# Reshaping an antibody against a guanylate cyclase domain

The surface this antibody Fv covers is made of helices, a loop and the start of a strand, with acidic side chains at one side and an arginine at the other. It belongs to a guanylate cyclase domain-containing protein from Terrabacteria. Nothing here is measured: structures and outcomes alike are computed predictions.

Target: MQTELPTGTVTFLFTDVEESTRLLAELGTAEYAEALQGHRVVIRAALATHGGSEVDTQGDAFFCAFASARAAVACAETVQSSLAAGPIRVRIGIHTGEALVVDHHYVGID

Starting binder: VH: DVQLQESGPSLVKPSQTLSLTCSVTGDSISSREWSWIRKFPGNRLEYMGYVNEGGGAYYNPSLKSRISITRDTSKNQYYLDLNSVTTEDTATYYCANIKLSYWGQGTLVTVSA VL: DIVLTQSPATLSVTPGNSVSLSCRASQSLTIYFHWYQQKSHESPRLLIKYAKKLESGIPSRFRGRGRGTRFRLSINSVETEDFGMYFCQQNLISPWTFGGGTKLEIK

Here is the predicted structure of the unmutated complex.
Amino acid sequence: MQTELPTGTVTFLFTDVEESTRLLAELGTAEYAEALQGHRVVIRAALATHGGSEVDTQGDAFFCAFASARAAVACAETVQSSLAAGPIRVRIGIHTGEALVVDHHYVGID
Amino acid sequence: DVQLQESGPSLVKPSQTLSLTCSVTGDSISSREWSWIRKFPGNRLEYMGYVNEGGGAYYNPSLKSRISITRDTSKNQYYLDLNSVTTEDTATYYCANIKLSYWGQGTLVTVSA
Amino acid sequence: DIVLTQSPATLSVTPGNSVSLSCRASQSLTIYFHWYQQKSHESPRLLIKYAKKLESGIPSRFRGRGRGTRFRLSINSVETEDFGMYFCQQNLISPWTFGGGTKLEIK
Repeated sequence: MQTELPTGTVTFLFTDVEESTRLLAELGTAEYAEALQGHRVVIRAALATHGGSEVDTQGDAFFCAFASARAAVACAETVQSSLAAGPIRVRIGIHTGEALVVDHHYVGID
Repeated sequence: DVQLQESGPSLVKPSQTLSLTCSVTGDSISSREWSWIRKFPGNRLEYMGYVNEGGGAYYNPSLKSRISITRDTSKNQYYLDLNSVTTEDTATYYCANIKLSYWGQGTLVTVSA
Repeated sequence: DIVLTQSPATLSVTPGNSVSLSCRASQSLTIYFHWYQQKSHESPRLLIKYAKKLESGIPSRFRGRGRGTRFRLSINSVETEDFGMYFCQQNLISPWTFGGGTKLEIK
């Protein structure tokens, strides 16, 4: 399920895979690609559960938007608990700011 | 050399709280995540939950209202409390690390009047 | 919840022969899939992690393959120490779940 991008005061959630170079060397290219695919499933499931919008995904990093900070924090907790047993761990950053949507993209954000 | 050992009562009455201890040697419990798993009669395994490095716990939703997993870092132990047990909670209980590569020996807990 | 269906429930084999066990997932797991062995009166032992990677100390006669929704565990030239229960497990989507097991027994 996909939600419309929130406007006004928006809370952003960013993810980045920890130690990706070491993991790639340890797992090899094919297995690392599969592990990344799994971690994307986890993050997208958490977004659906907590009402977040996937703004962009580049490589092993997610950029997501939430209408409330509480929802973003709950989503971050769900992501971290879901990934704890797997090979992929992520760093998560959360930031609240004012954002404008033009043609389905955020403009002038931090 | 990591070792885990479960301890606690082998018999618990219905409606009481099942309380188990996992003692860990060869590693600090504050540096990893630690799990509880149970095996019912008939070979069905259930992942119950885990406690993380910071002491936060995560639970199988089917148990959420009854389960507590806690730890004592000074004793290098972590604990399972399962409230309001019924005969359906009769199982062998295991402690393990989160990746399930180290397991305790298991302890059979029977819930019977 | 993600359901893991193991087949067959029981597999009888003469030592020295080879066997293959199956586990099917109700949705794609990619490689968040693992195999465990449990012999009588013992705790489960991790055999294979991430579908194909042999855990340290596990004999090379064990081999995992598959991805997505269909996984197999092969044992080449079964030894008497291999008899017992085999469980598959997923840890992609909470709650993390196990299959119902395959009993490997002597023929």

Binder residues carry HC (heavy chain) or LC (light chain); unlabelled residues are the target's. Numbering is sequential along each chain. Every round starts from, and is compared with, the best design so far.

## Round 1: LC T30A, I31F and K53L

Suppose these swaps enter the binder. What happens to binding?

Result: It likely weakens sharply, so they are dropped. In CDR-L1, LC Thr30 hydrogen-bonds to the Glu34 backbone and LC Ile31 lies against Glu34 and Ala35; LC Lys53 only grazes Glu26. The variant has no reliable placement, leaving the cause open.

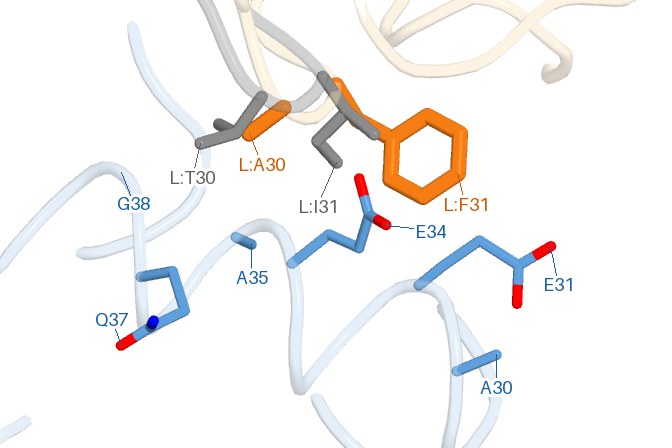
LC I31F and T30A near Glu34, Ala35 and Gln37, with old side chains gray, new ones orange and target residues blue. Each close-up shows one of several predicted models, with close polar atoms joined by dashes; the text counts only contacts that most of the models share.

## Round 2: LC N91V

Does LC N91V compromise recognition?

Result: No, predicted recognition improves, and the swap stays. Both side chains at this CDR-L3 position touch Ala85, but nonpolar valine probably suits its methyl group better. LC Tyr32 also gains a hydrogen bond to the His39 backbone, although HC Lys99 now sits near the like-charged Arg89.

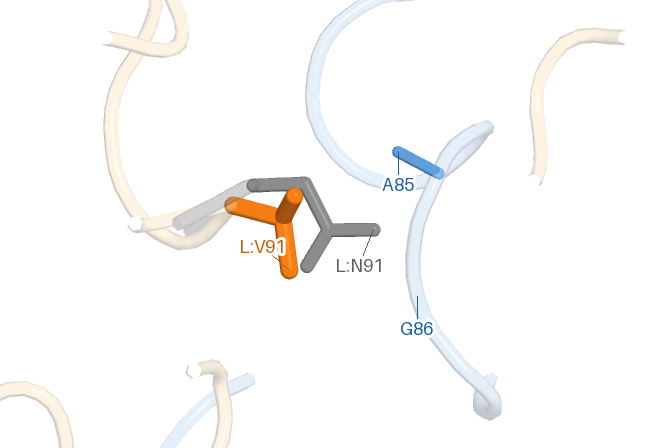
LC N91V beside Ala85 and Gly86.

## Round 3: LC I31L

Would LC I31L outcompete the best design so far?

Result: Plausibly not; they look evenly matched, so isoleucine remains. Leucine keeps the Glu34 and Ala35 contacts and reaches Glu31, without evident benefit.

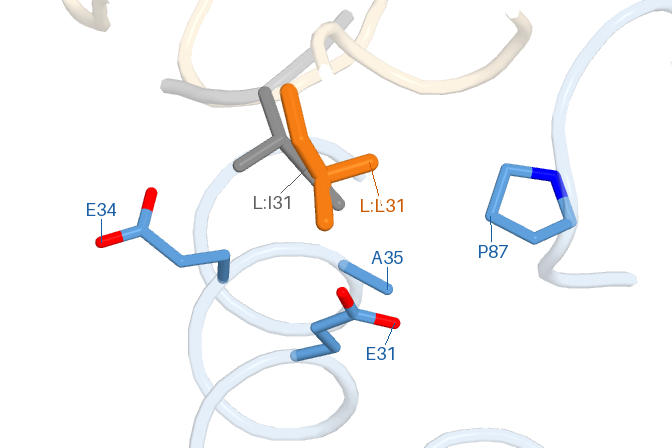
LC I31L beside Glu31, Glu34 and Ala35.

## Round 4: HC Y50A and LC I31E

Does this pair loosen the binder's hold?

Result: Yes, the predicted hold falls steeply, and the pair is discarded. No dependable complex emerges. Alanine cannot reproduce the contacts of HC Tyr50, in CDR-H2, with Ala84 and the Ser81 backbone, while LC Glu31 may be repelled by Glu34.

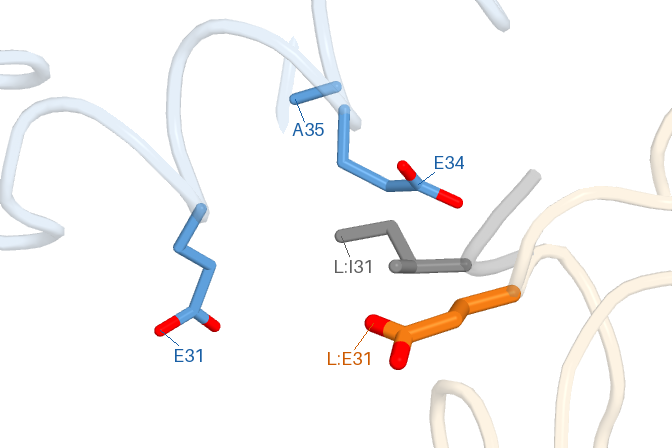
LC I31E near Glu31 and Glu34.

## Round 5: LC K53R and I93M

Suppose we introduce LC K53R and I93M. How does binding respond?

Result: It likely improves, and both are kept. In CDR-L2, lysine has no steady contact, whereas arginine forms a salt bridge with Glu31, rests on Leu27 and hydrogen-bonds to the Glu26 and Leu27 backbones. In CDR-L3, isoleucine only brushes Ala45, whereas the longer methionine settles on Val42 and Ala45. Either could supply the gain.

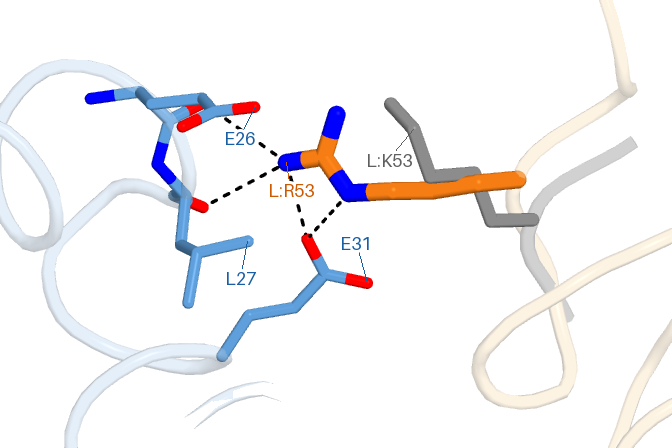
LC K53R beside Glu26, Leu27 and Glu31.

## Round 6: HC Y50L, LC R53Q and LC L92G

Do these swaps compromise recognition?

Result: Yes, severely in the prediction, and none stays. The variant's placement is uncertain. Leucine lacks the hydroxyl of HC Tyr50, glutamine lacks the charge that pairs with Glu31, and glycine removes the CDR-L3 side chain covering Gly38.

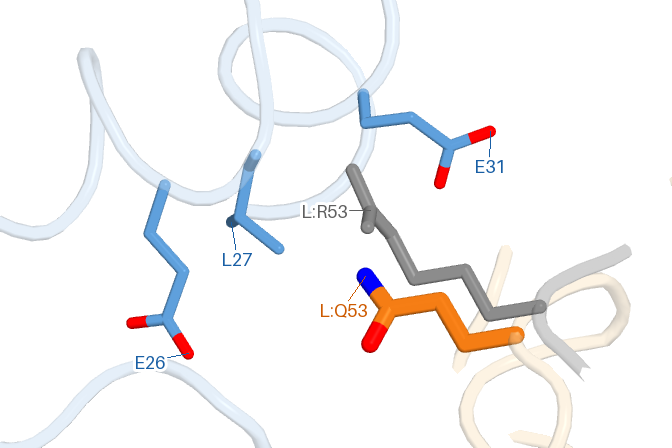
LC R53Q near Glu26, Leu27 and Glu31.

## Round 7: HC K99R, LC Y32Q and LC L92V

Would this variant outcompete the best design so far?

Result: No, it would plausibly lose badly, and it is set aside. No trustworthy complex forms in the model. One suspect is the loss of LC Tyr32, whose ring spans Ala35, Gly38, Gly86 and Pro87. But the swaps also alter LC Leu92 over Gly38, and HC Lys99, which bonds to the Gly86 backbone.

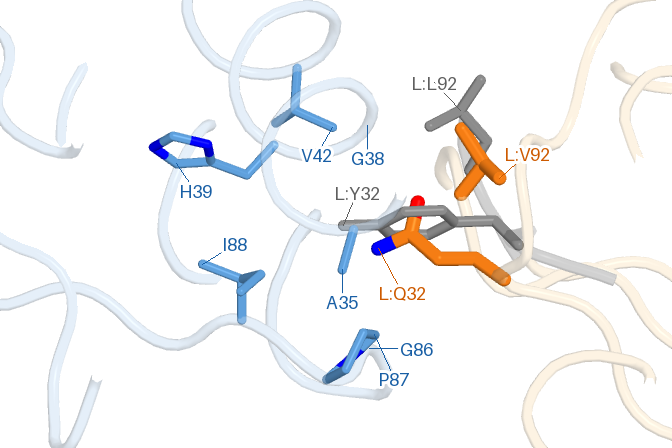
LC Y32Q and L92V near Ala35, Gly38 and Pro87.

## Round 8: HC Y50N, LC Y32N and LC V91T

Do these changes reduce the hold?

Result: Yes, the modelled hold weakens, so they go. Both asparagines lose the tyrosines' backbone hydrogen bonds and scarcely reach the target, probably because they are too short. LC Thr91 still touches Ala85.

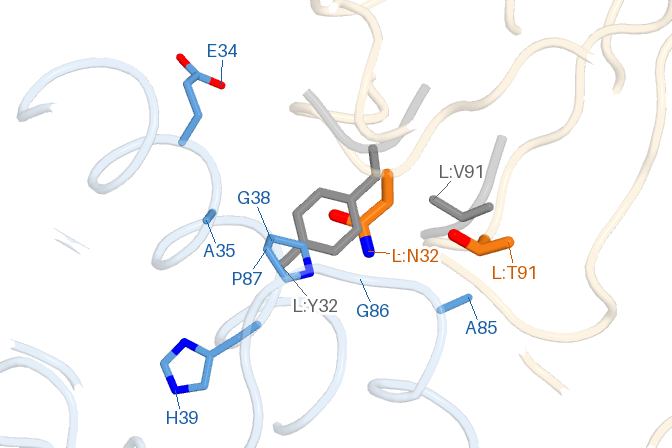
LC Y32N and V91T near Gly38, Ala85 and Gly86.

## Round 9: LC L92W and W96M

Suppose CDR-L3 takes both swaps. What becomes of binding?

Result: It probably weakens greatly, and neither is retained. With no credible placement, we can only infer: tryptophan may crowd Gly38, and methionine may cover Ser82 and Ala85 less well than the ring it replaces.

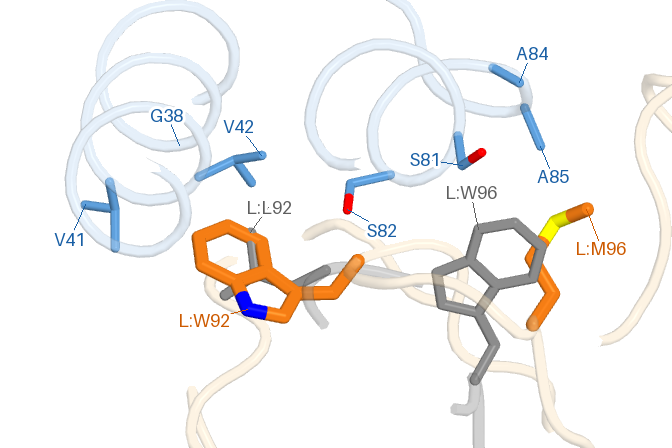
LC L92W and W96M near Gly38, Ser82 and Ala85.

## Round 10: HC E33K and LC V91N

Does this pair compromise recognition?

Result: Yes, predicted recognition suffers, and the pair is dropped. In CDR-H1, lysine touches Ala84 but replaces the salt bridge to Arg89 with facing positive charges. Asparagine undoes round 2, and LC Tyr32 loses its His39 bond. Both swaps may contribute.

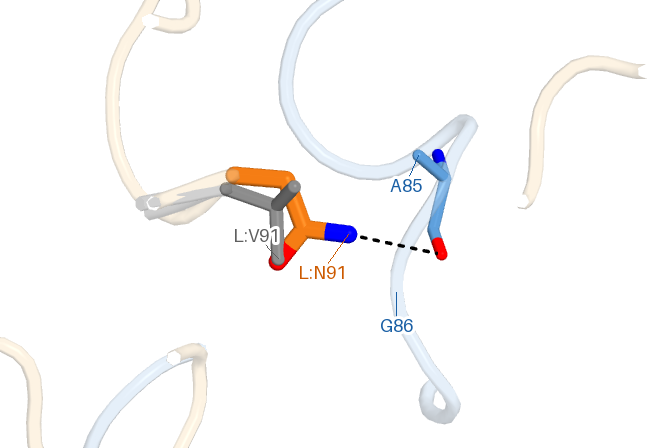
LC V91N beside Ala85 and Gly86.

## Round 11: LC Y32D and S94R

Would this pair beat the best design so far?

Result: No, it would plausibly lose by far, and it is rejected. LC Arg94 gains a hydrogen bond to Ser81 and leans on Ser82, which serine hardly reaches. Aspartate, however, gives up the tyrosine's broad coverage and backbone bonds, probably the greater loss.

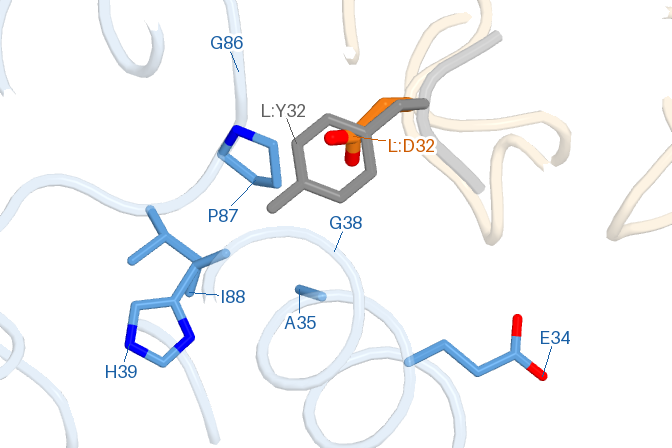
LC Y32D near Ala35, Gly38 and Pro87.

## Round 12: HC I98V

Does HC I98V loosen the hold?

Result: No, the predicted hold is about the same, and isoleucine stays. The shorter valine in CDR-H3 draws back from Ala84 and Ala85, while HC Lys99 picks up contact with Ala85, perhaps compensating.

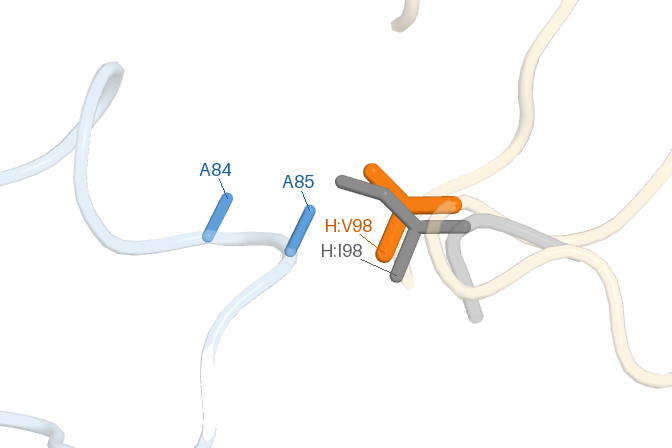
HC I98V beside Ala84 and Ala85.

## Round 13: HC E33D and LC L92Y

Suppose we make these two swaps. How does binding fare?

Result: It likely drops sharply, so neither is kept. The model cannot place this binder reliably. Aspartate may be too short to reach Arg89, or tyrosine may fit poorly over Gly38.

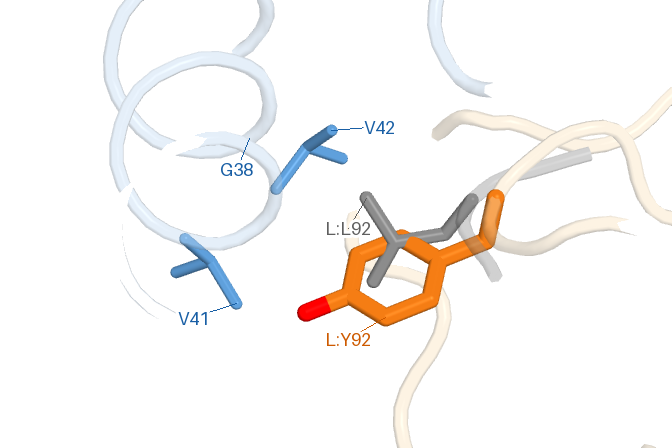
LC L92Y near Gly38, Val41 and Val42.

## Round 14: LC T30E, I31Y and Y50K

Do these swaps compromise recognition?

Result: Yes, modelled recognition declines, and they are discarded. The binder shifts. LC Lys50 trades the tyrosine's Pro87 contact for a salt bridge to Glu34, LC Glu30 moves onto Val41, and LC Tyr31 finds no steady partner. Backbone bonds to Glu34, Ala35 and Gly86 vanish, apparently outweighing the new charge pairing.

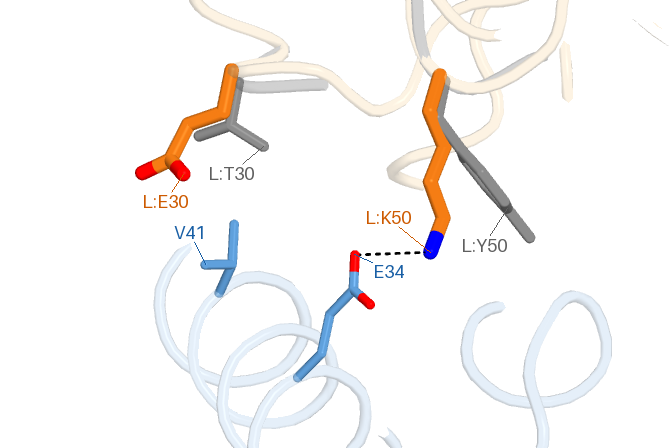
LC T30E and Y50K near Glu34 and Val41, with the old binder laid onto the new pose.

## Round 15: LC T30S and Y50H

Would this pair outcompete the best design so far?

Result: Plausibly not; they look level, so neither is adopted. Serine keeps the Glu34 backbone bond but lets go of Gln37. Histidine keeps Pro87 and hydrogen-bonds to Glu31, while LC Arg53 loses its packing there. Gains and losses may cancel.

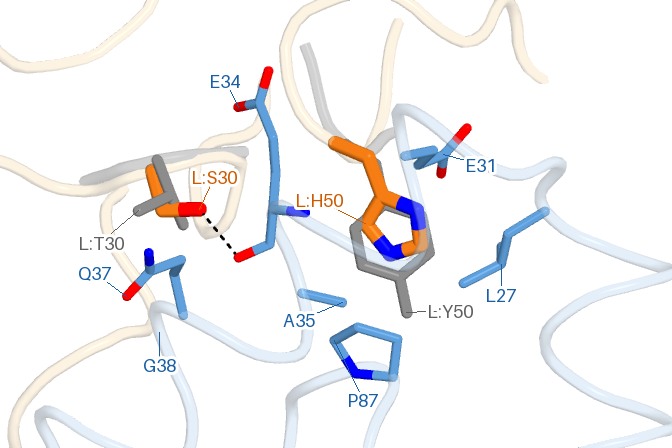
LC Y50H and T30S near Glu31, Glu34 and Pro87.

## Round 16: LC Y50L, S94V and W96Y

Do these swaps reduce the hold?

Result: No, the predicted hold becomes firmer, and all are kept. Leucine preserves the Pro87 contact. Valine, unlike serine, nestles against Ser81 and Ser82, and its backbone bonds to Ser82. Tyrosine still covers Ser82 and Ala85, and adds hydrogen bonds to the backbones of Ser81, Ser82 and Ala85. Its hydroxyl seems well placed, but no swap can claim the credit alone.

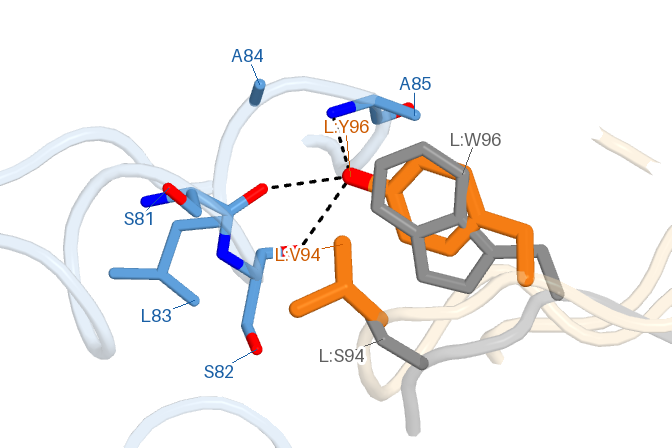
LC W96Y and S94V beside Ser81, Ser82 and Ala85.

## Round 17: HC Y50Q, LC Y32R and LC L92N

Suppose all three go in. What happens to binding?

Result: It probably weakens greatly, and they are dropped. Glutamine touches Ser81 without the backbone bond, arginine keeps only Gly38 from the tyrosine's broad footprint, and asparagine merely skims Gly38 and Val42. These polar replacements seem to cover the surface poorly.

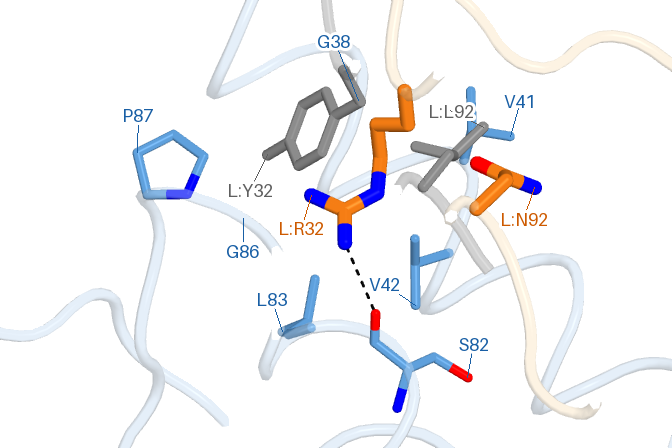
LC Y32R and L92N near Gly38, Val42 and Pro87.

## Round 18: LC R53K and Y96N

Does this pair compromise recognition?

Result: Yes, predicted recognition falls, and neither stays. Lysine loses the Glu31 salt bridge and Glu26 backbone bond, suggesting that positive charge alone is insufficient. Asparagine loses the tyrosine's hydrogen bonds and hardly reaches Ala85.

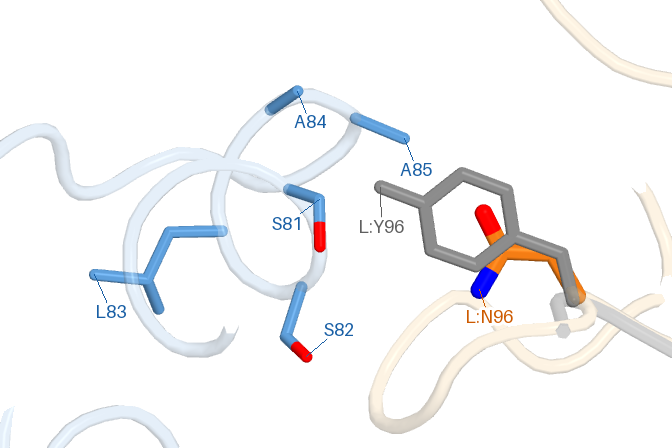
LC Y96N near Ser81, Ser82 and Ala85.

## What this target wants

The best design comes from round 16 and is predicted to bind far better than the start. It carries LC Y50L, K53R, N91V, I93M, S94V and W96Y.

Final binder: VH: DVQLQESGPSLVKPSQTLSLTCSVTGDSISSREWSWIRKFPGNRLEYMGYVNEGGGAYYNPSLKSRISITRDTSKNQYYLDLNSVTTEDTATYYCANIKLSYWGQGTLVTVSA VL: DIVLTQSPATLSVTPGNSVSLSCRASQSLTIYFHWYQQKSHESPRLLIKLAKRLESGIPSRFRGRGRGTRFRLSINSVETEDFGMYFCQQVLMVPYTFGGGTKLEIK

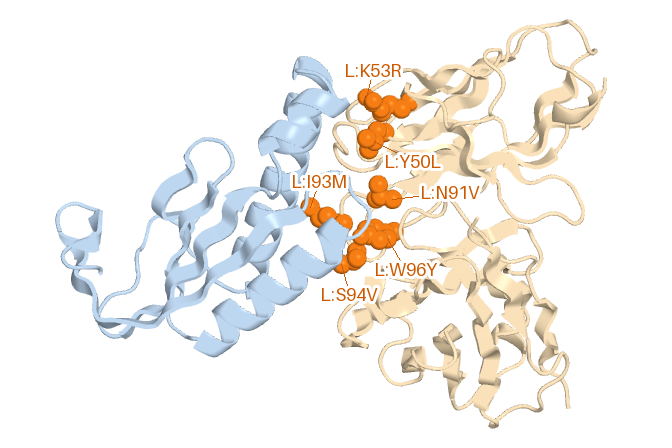
The final complex, with the target pale blue, the binder pale orange and changed side chains as orange spheres.

The predictions favor tyrosines at HC 50, LC 32 and LC 96, where a ring can cover small residues and a hydroxyl can reach exposed backbone. They favor nonpolar side chains along CDR-L3: LC Val91 on Ala85, LC Leu92 over Gly38, LC Met93 on Val42 and Ala45, and LC Val94 on Ser81 and Ser82. At the edges they favor opposite charges, with LC Arg53 facing Glu31 and HC Glu33 facing Arg89. Modest changes appear tolerated at HC 98 and LC 30, 31 and 50.

The predictions discourage replacing those tyrosines or LC Leu92, putting a positive charge at HC 33, and trading backbone hydrogen bonds for extra salt bridges. Most of these lessons come from combined swaps; only the gain from LC N91V stands in isolation.